Scientist: What are we starting from, and how does it sit on the target?

The target is the purine-binding chemotaxis protein CheW from Ohtaekwangia, possibly a single domain of it: MSTRAQEENNQTSGYASTFQIVVFRLGDEEYGISIDQIKEVVITPTITRVPQKPAFIKGVANIRGNIIAILDLEQKFGLQKTEETMPSNNNFTLVIDSNEYKMGVLVKEVPNTLTISSSAVEDFIFTGDGNVEQSYIKGIVKLDKRLIIMIDIFKVLSQQEEQQIFKKQTISI

The starting design is a 63-residue minibinder: NNEEQEEKLNRIIFEIELLRHQIEITKLLMAKTDDPEHYADLAPNLALPERMLREALEAKARQ

Colleague: Its placement on CheW is uncertain, so no contacts can be assigned. All structures and outcomes here are computed, and none is measured. Each variant is ranked against the reference, the best design so far, which is initially this one.

Scientist: How does L18A/L29F, in the binder's first helix, fare?

Colleague: It underperforms in silico and is dropped. One leucine shrinks to a methyl group while the other becomes an aromatic ring. Neither design has a reliable pose, so contacts cannot say which substitution costs more.

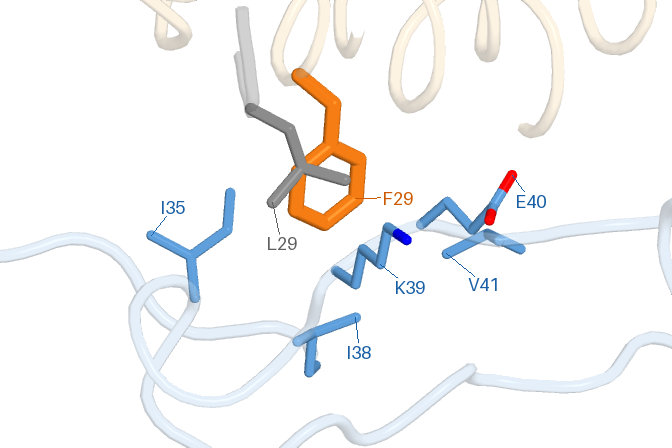
L29F is shown near target I35, I38 and E40, with the old side chain gray, the new one orange and target residues blue. Each close-up shows one of several predicted models, with close polar atoms joined by dashes; only those that persist from model to model count as bonds in the text.

Scientist: What about L18S/L42I, one substitution in each helix?

Colleague: The pair is predicted to be neutral, and the reference stays. Position 18 turns small and polar, while 42 remains hydrophobic but branches closer to the backbone. The binder's placement is still unresolved.

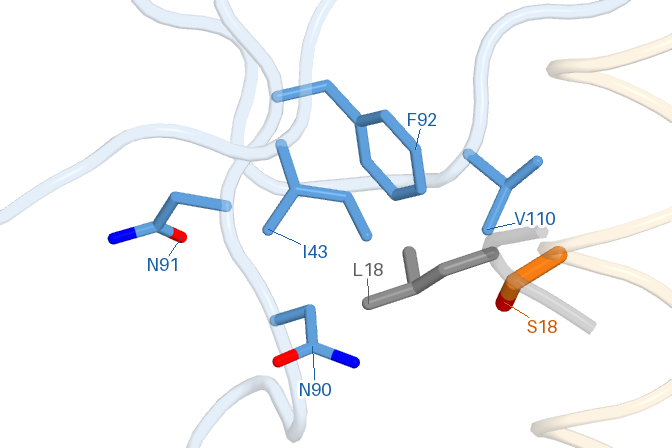
L18S is shown with target I43, N90, F92 and V110.

Scientist: And T26L/N45K?

Colleague: It ranks about level with the reference and is not kept. The first helix trades a hydroxyl-bearing side chain for a larger hydrophobic one, and the second gains a positive charge, without a defined interface emerging.

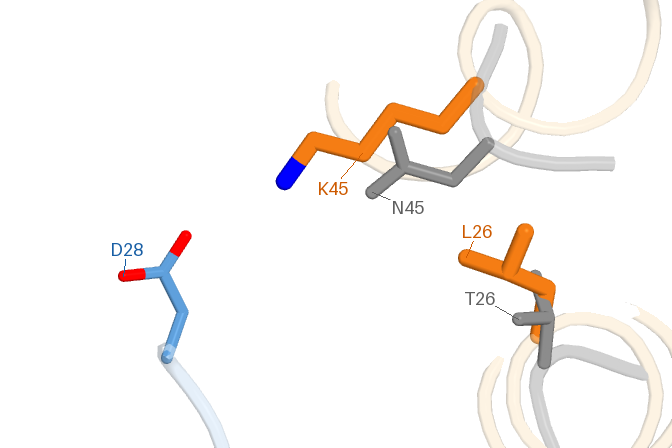
T26L/N45K is shown with target D28, the old binder overlaid on the new pose.

Scientist: What does L29H/L42A do?

Colleague: It is predicted to bind worse. Each helix gives up a leucine, one for a polar ring and one for a methyl group. Lost hydrophobic surface is a plausible cause, though there are no dependable contacts to check that against.

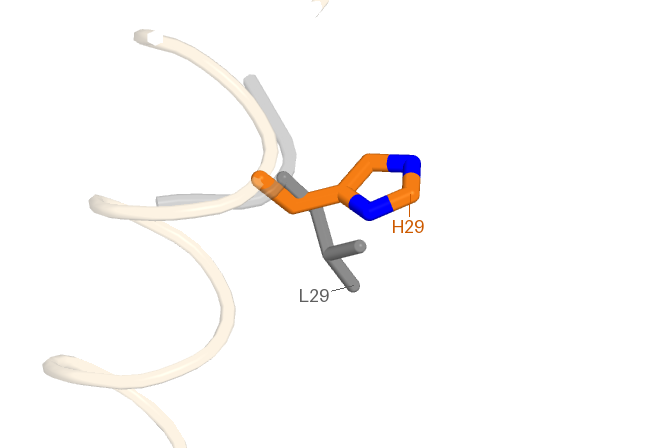
L29H is shown with the old binder overlaid on the new pose and no target residue close enough to draw.

Scientist: Suppose the first helix takes L19W/T26R.

Colleague: That is predicted to be deleterious. Tryptophan brings a broad ring system and arginine a long, charged chain. The extra bulk may be hard to accommodate, but no particular clash can be identified.

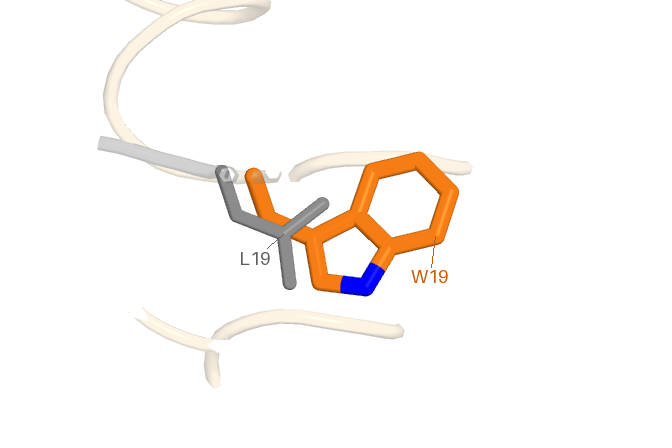
L19W appears without nearby target residues, the old binder superimposed on the new pose.

Scientist: How about I25L/L28I, on the same helix?

Colleague: The prediction is essentially unchanged, so the reference stands. Exchanging these isomers moves a branch point while preserving size and hydrophobicity, which may be why little happens. The pose remains uncertain.

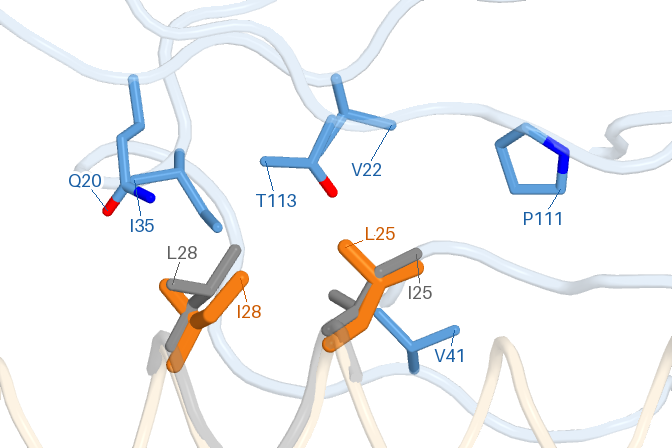
I25L/L28I is shown with target Q20, V22, I35, V41, P111 and T113.

Scientist: What happens with L42W alone?

Colleague: It underperforms in silico. Isoleucine at this second-helix position belongs to a neutral pair and alanine to an unfavorable one. A medium-sized aliphatic side chain may suit it, although only tryptophan is tested alone and no settled pose shows why it loses.

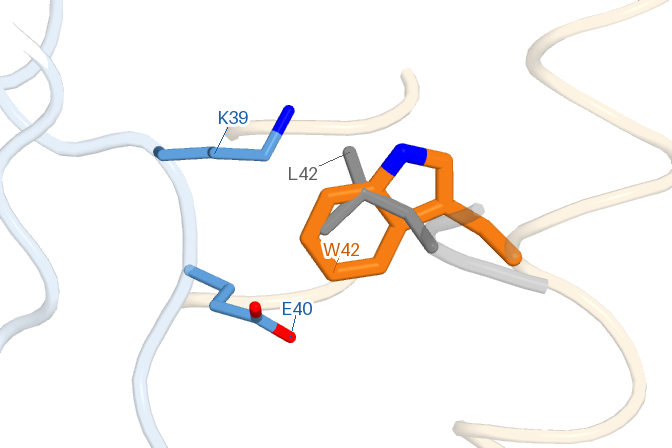
L42W is shown beside target K39 and E40.

Scientist: And F14Y/N45R?

Colleague: This variant is predicted to bind worse. A first-helix ring gains a hydroxyl, and a short second-helix amide becomes long and positively charged. Without a trustworthy placement, the cause stays open.

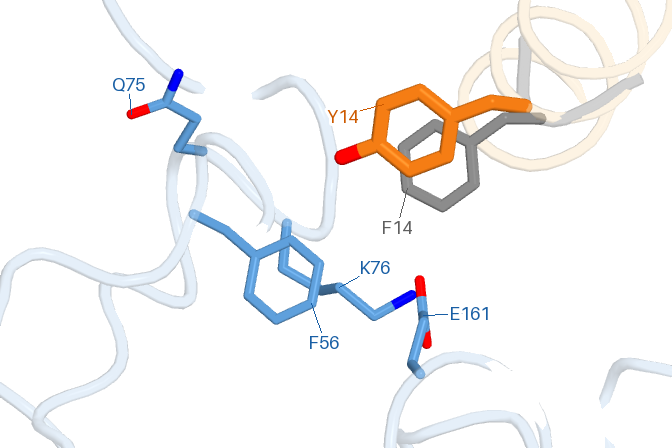
F14Y is shown with target F56, Q75, K76 and E161, the old binder overlaid on the new pose.

Scientist: Where does L18T/N45H rank?

Colleague: Below the reference, as the pair is predicted to be deleterious. Threonine is more polar than leucine and less suited to a helix, while histidine puts a ring at 45. Either could matter, and no reliable contacts distinguish them.

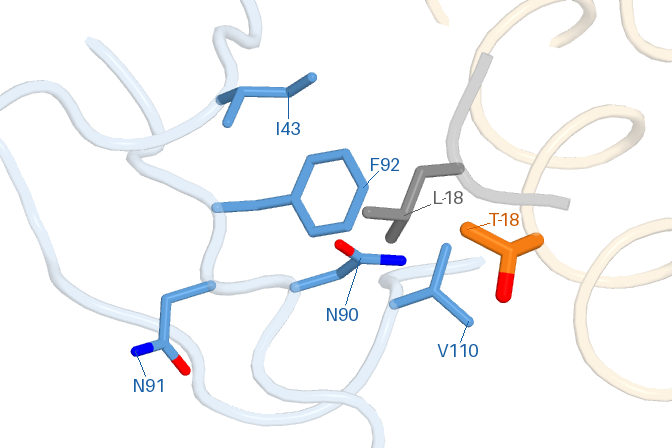
L18T is shown with target I43, N90, F92 and V110.

Scientist: What about E24T/D41Q?

Colleague: It also underperforms in silico. Each helix loses a negative charge, which could alter interactions with the target or within the binder. The placement is too uncertain to tell.

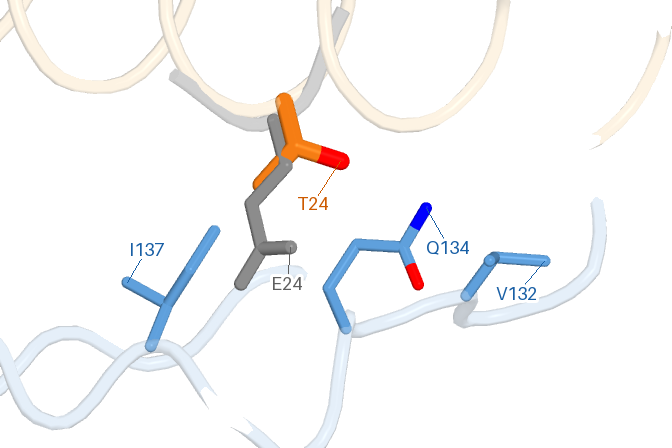
E24T is shown with target V132, Q134 and I137, the old binder overlaid on the new pose.

Scientist: How does N45M fare by itself?

Colleague: It is predicted to be neutral and is not carried forward. A flexible hydrophobic chain replaces a hydrogen-bonding amide, suggesting that the amide contributes little while the binder lacks a settled pose.

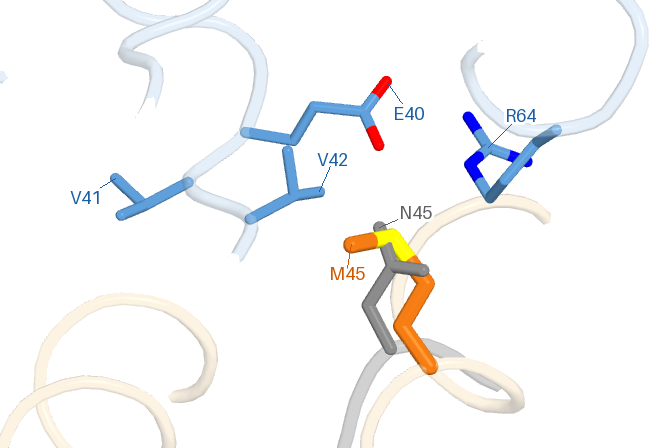
N45M is shown with target E40, V41, V42 and R64.

Scientist: And L18F/L29K?

Colleague: Predicted binding is worse. Position 18 gains a rigid ring and 29 a charge, with the pose still unresolved. Every variant replacing binder L29 ranks lower, hinting that leucine suits it, but each carries a second substitution.

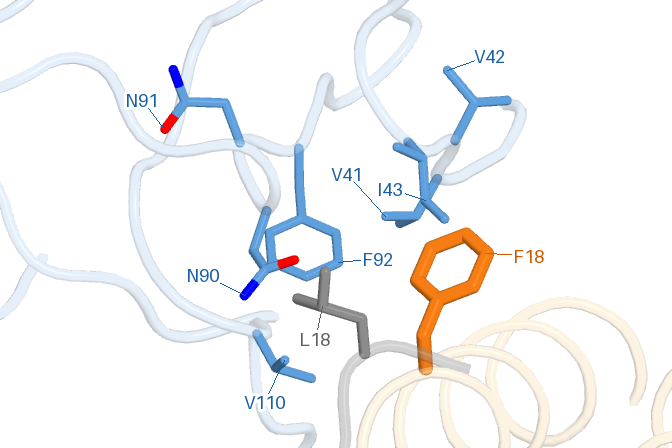
L18F is shown with target V41, I43, F92 and V110.

Scientist: What does T26Y do?

Colleague: It is predicted to be deleterious, leaving the starting design as the reference. Arginine here is also in a losing variant, whereas leucine is in a neutral one. Very large side chains may fit poorly, though no contacts confirm it.

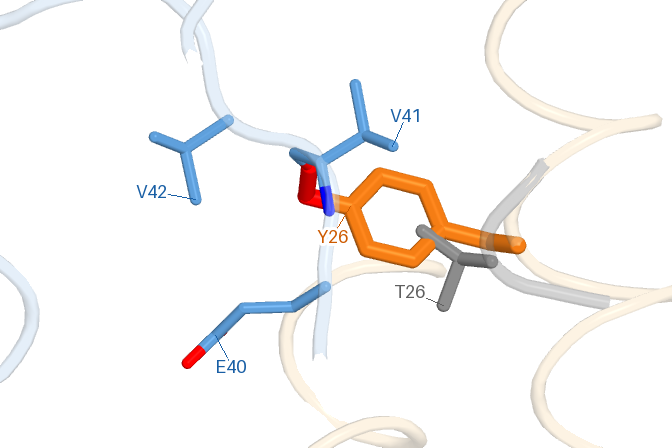
T26Y is shown beside target E40, V41 and V42.

Scientist: How about L18M/P44E?

Colleague: It outperforms the reference in silico by a wide margin and replaces it. The binder now has a defined pose, with M18 in its first helix resting against F92 on a target strand. Binder E44, in the second helix, makes no consistent target contact.

Methionine is hydrophobic, unbranched and flexible, so it may fit against that ring in a way that leucine and the other residues tried at 18 cannot. Removing proline may also steady the second helix, since proline lacks the backbone hydrogen used in helical hydrogen bonds. The substitutions arrive together, so neither can take the credit alone.

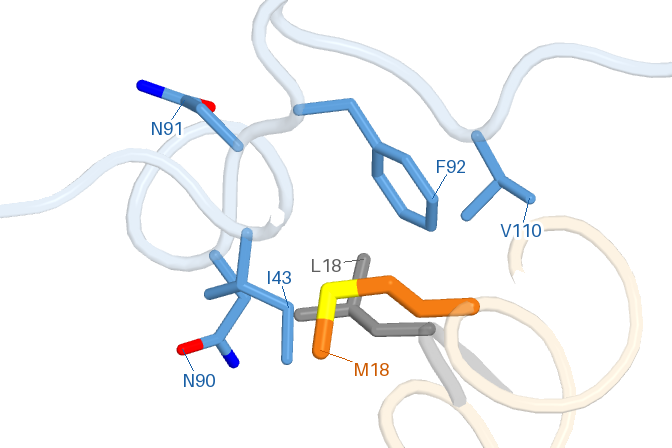
L18M is shown with target I43, N90, F92 and V110.

Scientist: On that background, what does P49F do?

Colleague: The modelled interface improves greatly, and this becomes the reference. Binder P49 has no lasting contact with the target, whereas F49 lies against the strand residues V41, V42, I43 and F92. The first helix gains too: binder M18 now reaches target V107 and V110, and binder L19 meets target F92.

This is a single substitution, so the gain belongs to it. The ring probably covers a hydrophobic patch that proline cannot reach, and losing another proline may help the second helix hold its shape.

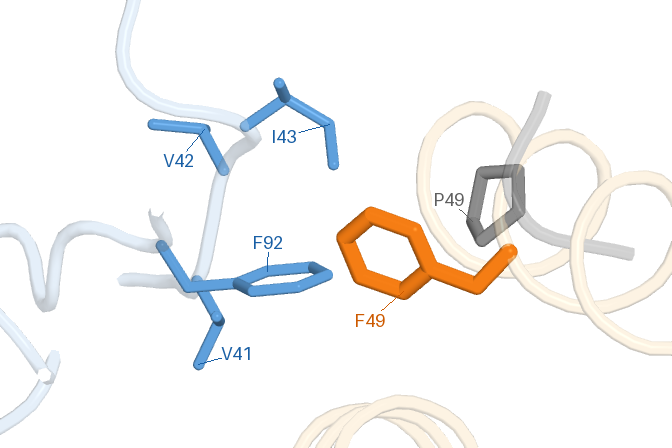
P49F is shown with target V41, V42, I43 and F92.

Scientist: What happens with K32L/E44Y?

Colleague: The modelled interface deteriorates sharply, and the variant is dropped. In the reference, binder K32 leans on target I35 and forms a salt bridge with D36, both in a target helix. Binder E44 by now has its own salt bridge, with R64 in a target loop. Leucine and tyrosine carry neither charge, and the pose becomes uncertain again. These charge pairs plausibly help position the helices, though their separate contributions are unknown.

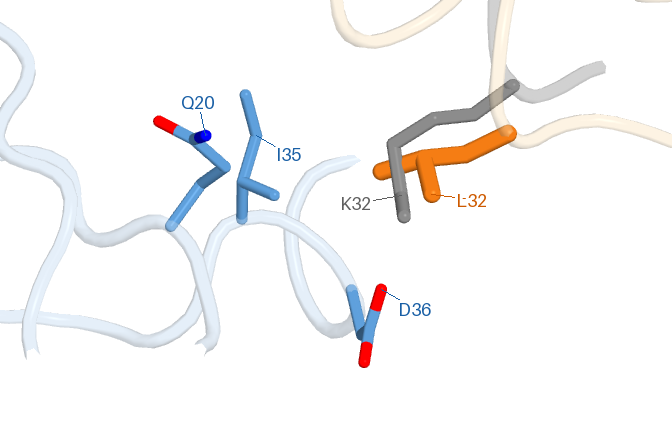
K32L is shown with target Q20, I35 and D36.

Scientist: And H21G/Q22A, in the first helix?

Colleague: It is predicted to bind better and becomes the reference. Binder H21 lies against target V110, P111 and N112 and hydrogen-bonds to N112, while G21 only grazes P111. Binder Q22 contacts target V41 and F92, and A22 keeps just F92.

Those local losses do not explain the gain. Elsewhere, however, binder R11 now meets target M86, and binder E24 hydrogen-bonds to the backbone of target T113. Smaller side chains may let the helix settle more favorably along its length, although neither substitution is isolated.

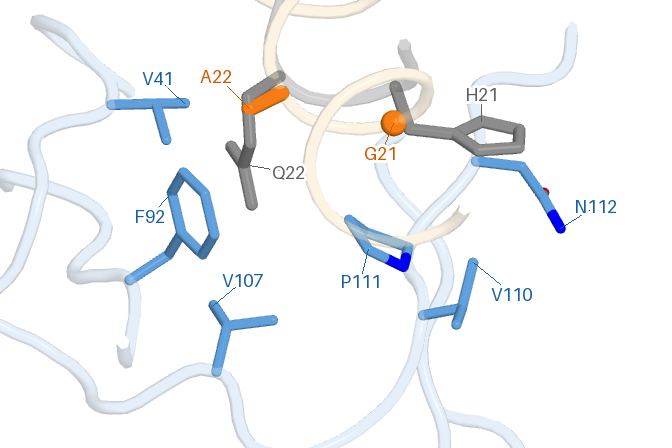
H21G/Q22A is shown with target V41, F92, V110, P111 and N112.

Scientist: What about E7F/R11F, near the start of that helix?

Colleague: The pair is predicted to be neutral, so the reference stays. Binder E7 only brushes target M86, whereas F7 sits against M86 and P87. At binder position 11, phenylalanine exchanges arginine's contact with M86 for P87, S88 and N89. All these target residues lie in a loop, which may be too mobile or exposed to reward added aromatic packing.

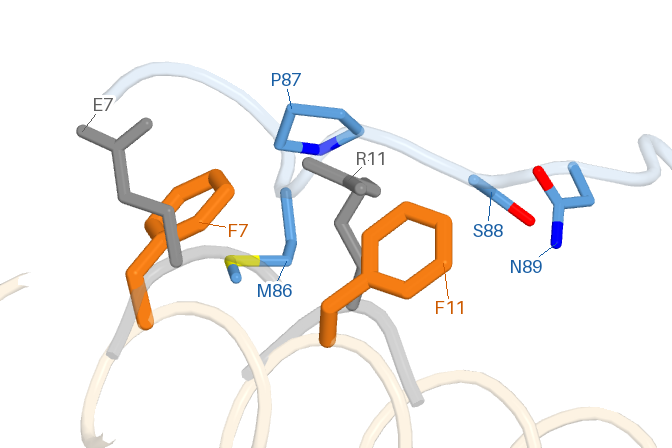
E7F/R11F is shown with target M86, P87, S88 and N89.

Scientist: How does R11K/H38R compare?

Colleague: It performs about the same in silico and is not kept. Binder K11 loses arginine's contact with target M86 and just skims P87. In the second helix, R38 preserves histidine's packing and backbone hydrogen bond with target K39, adding a hydrogen bond to the backbone of I38 and a salt bridge with D97. The gains and the loss may cancel, or the new polar contacts may barely repay the cost of displacing water.

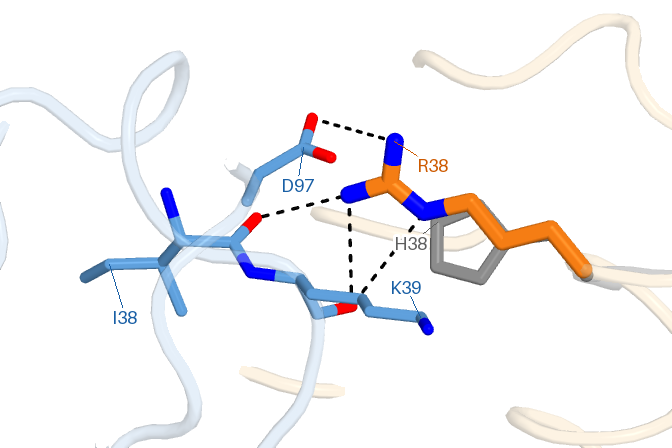
H38R is shown with target I38, K39 and D97.

Scientist: Which design ranks best overall?

Colleague: The one carrying L18M/H21G/Q22A/P44E/P49F. It far outperforms the start in silico and has a confidently predicted interface.

Its sequence is: NNEEQEEKLNRIIFEIEMLRGAIEITKLLMAKTDDPEHYADLAENLALFERMLREALEAKARQ

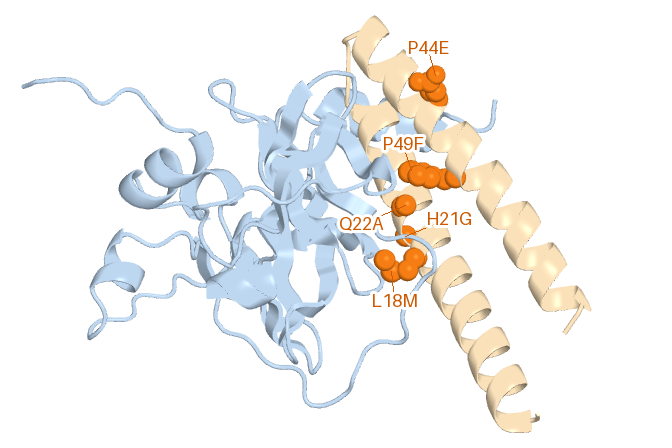
The whole final complex is shown with the target pale blue, the binder pale orange and side chains that differ from the start as orange spheres.

Scientist: So what does this target want from a binder?

Colleague: The predictions favor hydrophobic coverage of target F92 and the neighboring strands. An aromatic ring at binder position 49 has the clearest support, spanning target V41, V42, I43 and F92. The binder's flexible M18, aliphatic L19 and small A22 also meet F92. Binder I25 extends the packing to target V22, V41 and P111, binder L28 and L29 cover target I35, and binder M52 meets target I43.

Around that patch, they favor complementary charges: positive binder K32 opposite target D36, and negative binder D41 and E44 opposite target R64. Binder E15, E24, H38 and N45 supply hydrogen bonds, though their individual value in this pose is not established. Small residues at binder positions 21 and 22 are favored as a pair.

They disfavor proline at 49, possibly also at 44, and removing the charges at 32 and 44 together. Tyrosine at 26 and tryptophan at 42 are unfavorable, at least in the starting design. Extra aromatic contacts with the target loop from M86 to N89 bring no predicted benefit, so where a side chain packs appears to matter more than how much it touches.